# Mutating a nanobody against a Bacillales HTH domain-containing protein

Target, an HTH domain-containing protein from Bacillales: MNTRQKDILNLLLSEPDDYLVVQDFADRVKCSEKTIRNDLKTIEDYLNQHSHAQLIRKPGLGVYLNIEDHERARLSRQLYTEHHAAKR

Starting nanobody (both chains are numbered sequentially): QVQLVESGGGVVQPGRSLRLSCAASGSISSINIIGWYRQAPGKQRELVASINLRRGTTNYADSVKGRFTISRDNSKNTMYLQMNSLKPEDTAVYYCYALTLRKNSSGGRDINDYWGQGTQVTVSS

Here is the predicted structure of the unmutated complex.
Amino acid sequence: MNTRQKDILNLLLSEPDDYLVVQDFADRVKCSEKTIRNDLKTIEDYLNQHSHAQLIRKPGLGVYLNIEDHERARLSRQLYTEHHAAKR
Amino acid sequence: QVQLVESGGGVVQPGRSLRLSCAASGSISSINIIGWYRQAPGKQRELVASINLRRGTTNYADSVKGRFTISRDNSKNTMYLQMNSLKPEDTAVYYCYALTLRKNSSGGRDINDYWGQGTQVTVSS
Repeated sequence: MNTRQKDILNLLLSEPDDYLVVQDFADRVKCSEKTIRNDLKTIEDYLNQHSHAQLIRKPGLGVYLNIEDHERARLSRQLYTEHHAAKR
Repeated sequence: QVQLVESGGGVVQPGRSLRLSCAASGSISSINIIGWYRQAPGKQRELVASINLRRGTTNYADSVKGRFTISRDNSKNTMYLQMNSLKPEDTAVYYCYALTLRKNSSGGRDINDYWGQGTQVTVSS
């Protein structure tokens, strides 16, 4: 995943009880709805390989990451570690 | 575990107004999103308006922006749709909708959709 896709995933991981709309992602990463939709497909593939999480989309209402608390914590730490390693 | 009951539909002339009501009961503390959908004959059900209850933000379909207003009365567990400047294109069955998020025993969330029975709105001369 690229930096933009990691930022989108971090936003999803930070919102355990809320649906996120296109504007929430656009505020974070400043890109088109089409780009965000494509990024969510890549993020979903990543989640399928690394967790049992489900990315739920409801048109007009938003996107929700359904993930168990222990997997949320694990993935959040993994992305933080990858970010710091990339800064070296 | 959530029951939704709509009221306020009817037949009106173009340019007039209607106010729809939706009373919610049951396990209402788990509702994350409330809103209104509509379905015209031969068309798919579409979102009209919604409130995200956690953030208090609203969303409207482009076709109703500036004409319709969604609101809520927390003291009565009731949601409203004020429909102004009605057009023939607004003719549909209007459904009250709720989305619940409930923490489960494994640390994830159970997500459920709830629908009212629908109320007919007809805009015709």

Every structure and binding outcome here comes from computation, not experiment.

1. G107K replaces a CDR3 glycine that grazes target I67, E68 and D69. The prediction is a loss of affinity relative to the template, the best design so far, which remains the starting nanobody. Lysine only brushes E68 and forms no salt bridge, so it may sacrifice glycine's backbone freedom for nothing.

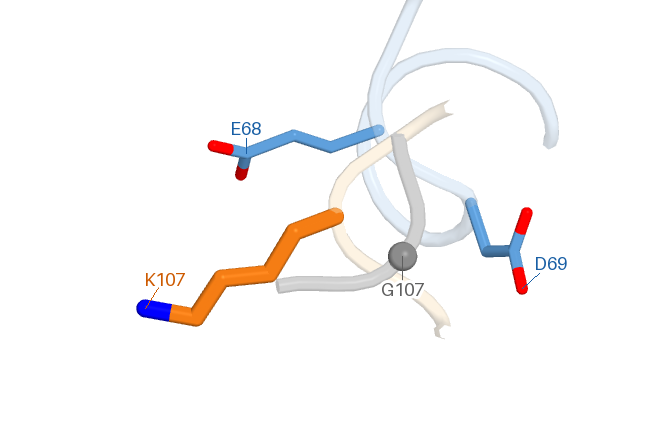
G107K near target E68 and D69, with the old side chain gray, the new one orange and target residues blue. In every panel, a dashed line is a polar contact in that particular model; only those that persist from model to model count as bonds in the text.

2. R109S removes a CDR3 arginine that salt-bridges target D17, packs against Y64 and hydrogen-bonds through its backbone to N66. The mutant is predicted to stick about as well as the template, which stays. Serine keeps the Y64 and N66 contacts and adds a hydrogen bond to Y64. New bonds from binder N32 and S106 may help offset lost salt bridges.

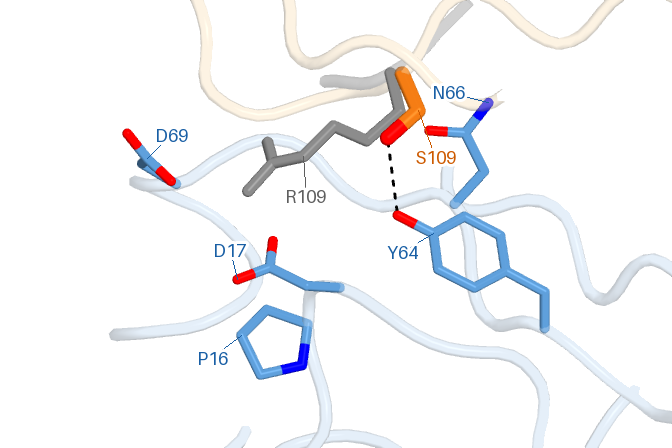
R109S with target D17, Y64 and N66.

3. R109M exchanges the same arginine, partner of target D17, for methionine. This variant's computed binding is weaker than the template's, and it is dropped. Methionine packs against D17 and Y64 and keeps the backbone bond, while binder L101 leaves Y64. A nonpolar side chain may suit the acidic D17 poorly.

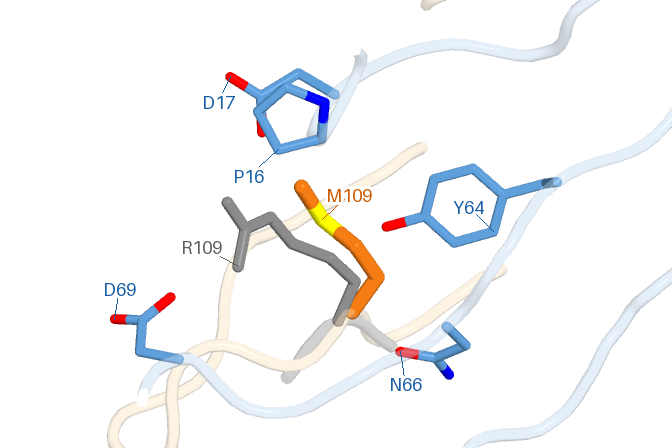
R109M with target D17, Y64 and N66.

4. N59S shortens a CDR2 asparagine that hydrogen-bonds to the backbone of target G60. Modelled association is on par with the template, which is retained. Serine hardly reaches G60, suggesting that this bond contributes little.

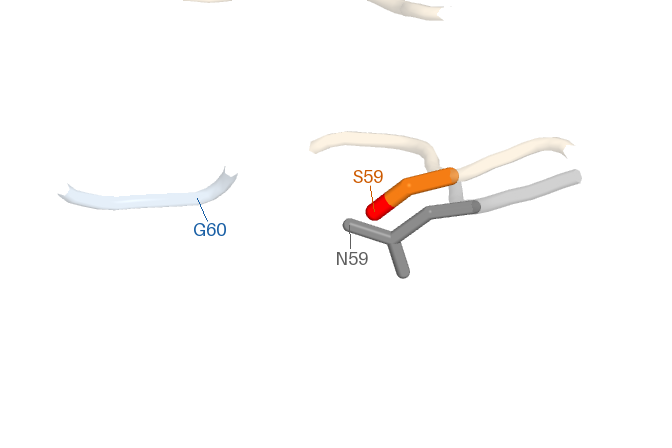
N59S beside target G60.

5. N52R replaces a CDR2 asparagine hydrogen-bonded to target D18. With this mutation, the binder is expected to grip more tightly, and it becomes the template. Arginine bonds to the backbone of target Y19 and salt-bridges D24, while binder R55 switches from D24 to E15. The long cation probably lets CDR2 engage more of this acidic patch.

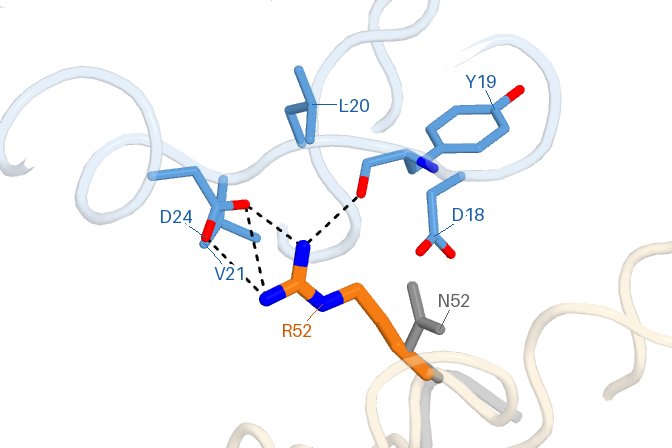
N52R with target D18, Y19 and D24.

6. R54K and L99I alter a CDR2 arginine resting on target D17 and D18 and a CDR3 leucine resting on target Y19 and K58. Together they make a poorer predicted binder and are discarded. Lysine leaves D17 but salt-bridges E15, and isoleucine keeps leucine's partners. The contacts do not explain the loss or assign it to either mutation.

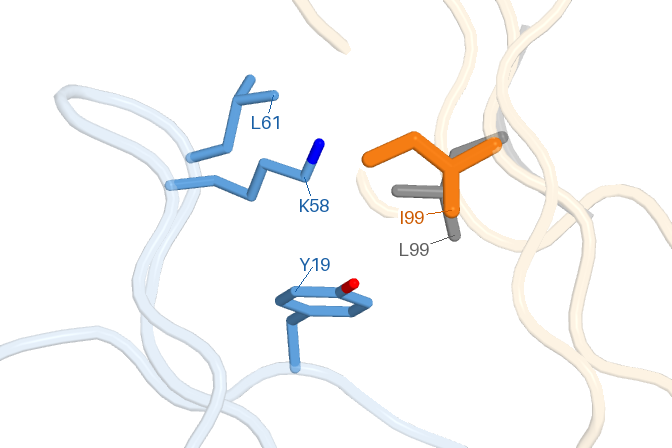
L99I with target Y19, K58 and L61.

7. R52H and N59L replace the CDR2 residues that bond to target Y19 and D24, and to G60, respectively. Predicted affinity falls, so the template stands. Both new side chains pack against target V21, and histidine also touches Y19 and bonds to the L61 backbone. Losing arginine's salt bridge is a plausible cost, although binder R55 takes over D24 and neither mutation is tested alone.

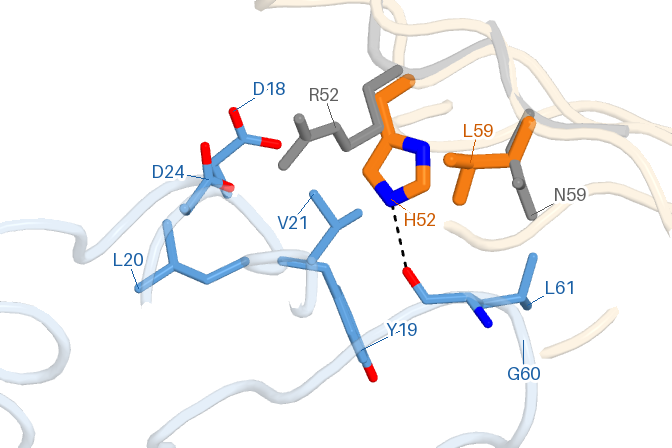
R52H and N59L with target Y19, V21, D24 and G60.

8. R109H puts a ring in place of the arginine that contacts target D17, Y64 and N66. The mutant sticks less well than the template in the model and is set aside. Histidine hydrogen-bonds to D17, Y64 and the P16 backbone but makes no salt bridge. Extra hydrogen bonds evidently do not guarantee a better prediction.

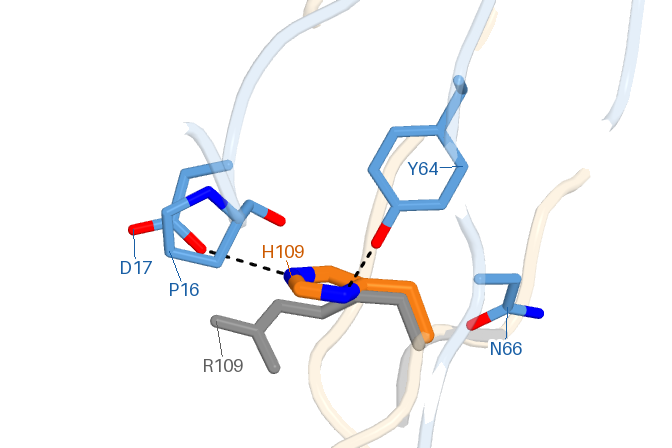
R109H with target P16, D17, Y64 and N66.

9. I33F and R54F change a CDR1 isoleucine packed against target Y19 and L61 and the CDR2 arginine lying on target D17 and D18. Computed binding is far weaker, and both are rejected. Binder F33 keeps only L61 and F54 only D17, while binder R52 loses D24 and R55 loses E15. One or both bulky rings may shift the binder on the target.

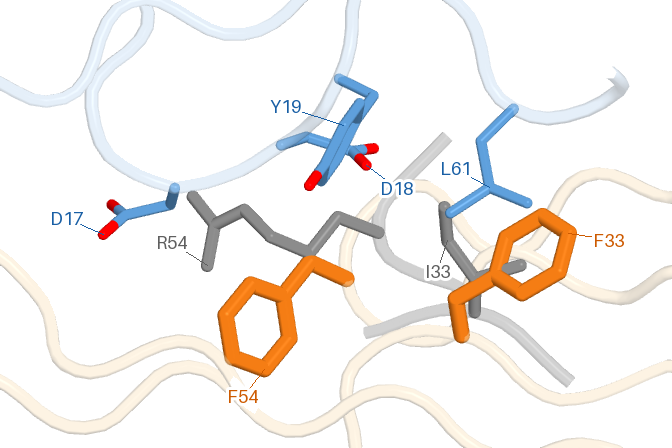
I33F and R54F with target D17, D18, Y19 and L61.

10. R109Q substitutes a neutral amide for the arginine paired with target D17. Association is predicted to be strongly disfavored, leaving the template unchanged. Glutamine hydrogen-bonds to D17 and retains the Y64 and N66 contacts. Lost charge may contribute, but serine was tolerated in the starting design, so the contacts leave the size of this drop unexplained.

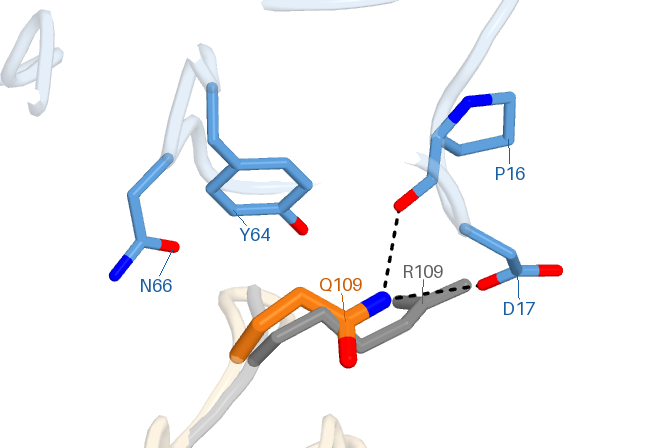
R109Q with target D17, Y64 and N66.

11. S106T and G108R change a CDR3 serine packed against target E68 and a glycine that skims target N66, I67 and E68. The binder is expected to hold on more tightly, and both mutations enter the template. Arginine packs along all three residues, salt-bridges E68 and bonds to the backbones of target H52 and N66. Threonine keeps E68 and gains a backbone bond to D69. Arginine's new contacts are the likelier cause, though the pair is not separated.

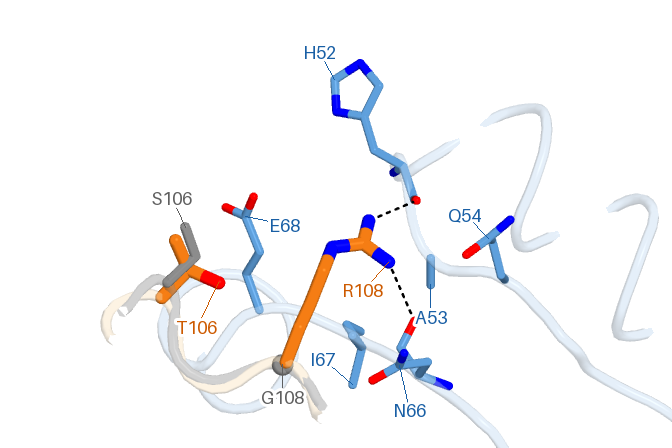
S106T and G108R with target H52, N66, I67 and E68.

12. T106N replaces the new threonine, which touches target E68 and D69. It yields an equivalent binder by prediction, and threonine stays. Asparagine preserves both contacts, probably because the D69 bond uses only backbone atoms.

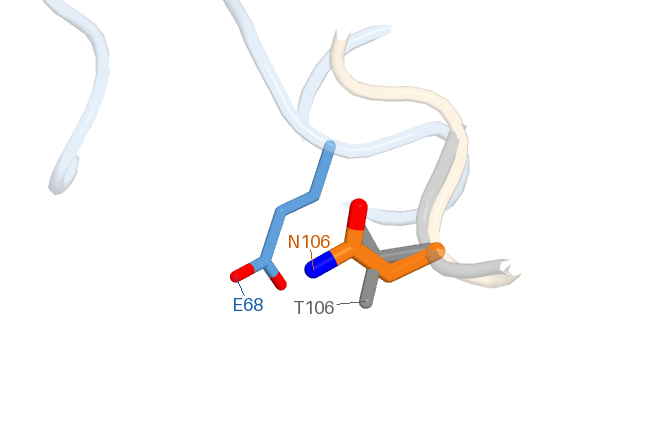
T106N beside target E68.

13. N32H replaces a CDR1 asparagine hydrogen-bonded to the backbone of target D17. A loss of affinity is predicted, and the template is kept. Histidine packs against D17 without the bond, and its ring may be too bulky here.

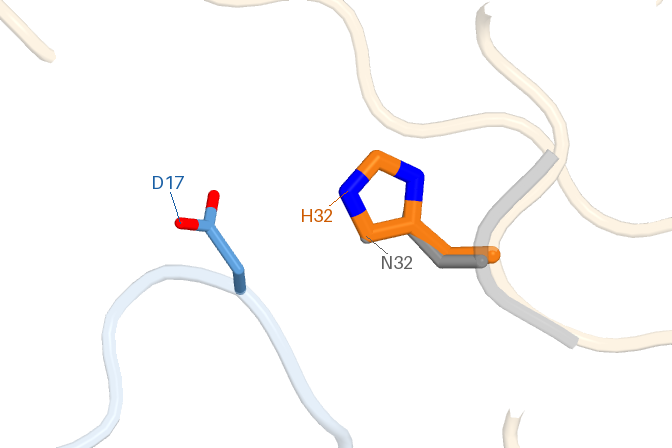
N32H beside target D17.

14. N32A trims the same asparagine, bonded to target D17, to a methyl group. The mutant is predicted to stick better and becomes the template. Alanine scarcely contacts D17, so the hydrogen bond appears dispensable. Taken with histidine, this suggests that a small side chain lets the neighboring residues settle more comfortably.

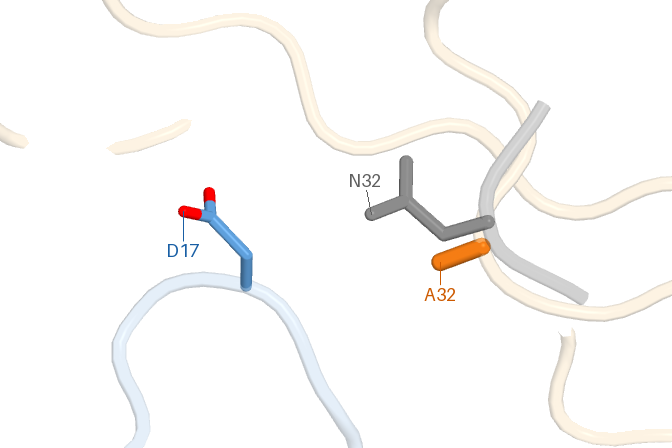
N32A beside target D17.

15. R52L removes the CDR2 arginine that bonds to target Y19, packs against V21 and salt-bridges D24. Modelled binding is weaker, so arginine stays. Leucine merely packs against Y19, and binder R55 loses its bridge to E15. This single mutation supports the inference that position 52 benefits from both reach and positive charge.

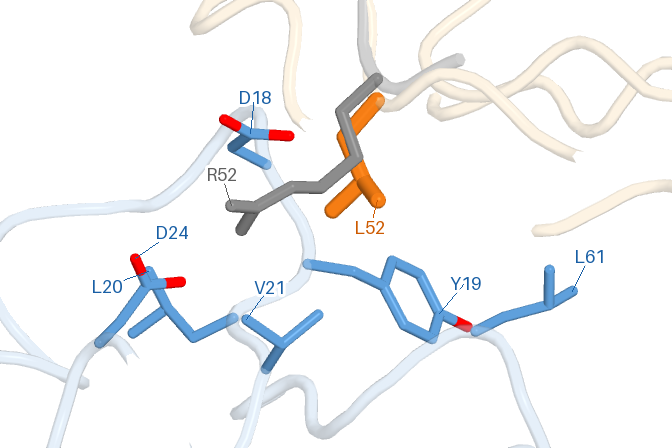
R52L with target Y19, V21 and D24.

16. S50I and G107F enlarge a CDR2 serine that grazes target L61 and the CDR3 glycine near target I67 and D69. Predicted association is strongly disfavored, and neither is kept. Isoleucine packs against L61, but phenylalanine makes only glancing contacts. Binder R55 loses its D18 bridge, N59 its G60 bond and T106 its E68 packing, although R54 gains a bridge to D17. Added bulk at either site may displace the loops.

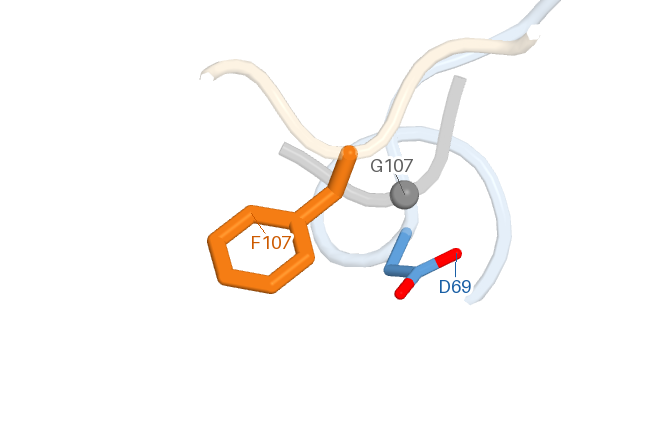
G107F near target D69.

17. G107L alone replaces that glycine beside target I67 and D69. The binder is expected to grip more loosely, and the template stands. Leucine only brushes E68, while binder T106 loses its E68 packing and R108 loses its E68 bridge and N66 hydrogen bond. As every substitution here accompanies a loss, glycine probably permits the loop shape that positions its neighbors.

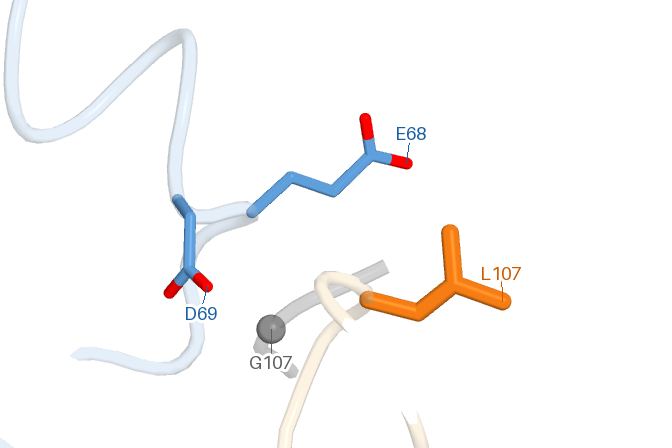
G107L near target E68 and D69.

The best design carries N32A, N52R, S106T and G108R. Its interface is confidently modelled, and it is predicted to bind far better than the starting nanobody.

Final sequence: QVQLVESGGGVVQPGRSLRLSCAASGSISSIAIIGWYRQAPGKQRELVASIRLRRGTTNYADSVKGRFTISRDNSKNTMYLQMNSLKPEDTAVYYCYALTLRKNSTGRRDINDYWGQGTQVTVSS

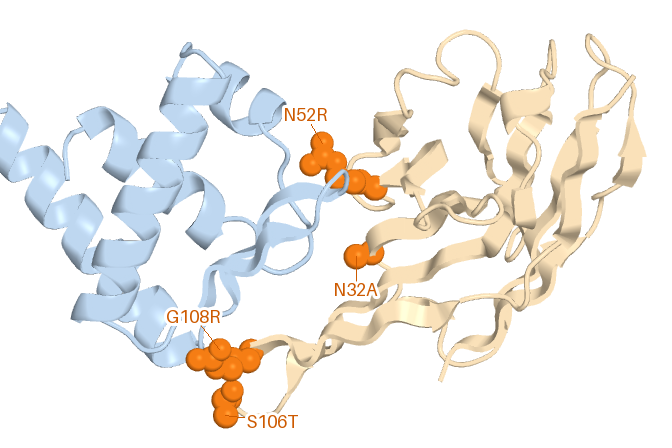
The final complex, with the target pale blue, the binder pale orange and the side chains that differ from the start as orange spheres.

Against this target, the predictions favor long, positively charged side chains facing its acidic residues. Binder R52 pairs with target D24, R55 with E15 and D18, R109 with D17, R108 with E68 and K103 with D69, while binder D113 meets target K58. Between these charges, binder I33, L47, Y97, L99, L101 and I111 cover target Y19, L61 and Y64. Most of these nonpolar contacts are not varied, so their importance is inferred from the structure.

The predictions also favor alanine at binder position 32 and glycine at 107, and they tolerate serine at 59 and asparagine at 106. They argue against bulk at 32 or 107, paired aromatic rings at 33 and 54, and giving up arginine at 52 or 109, where serine at 109 is the only replacement to break even.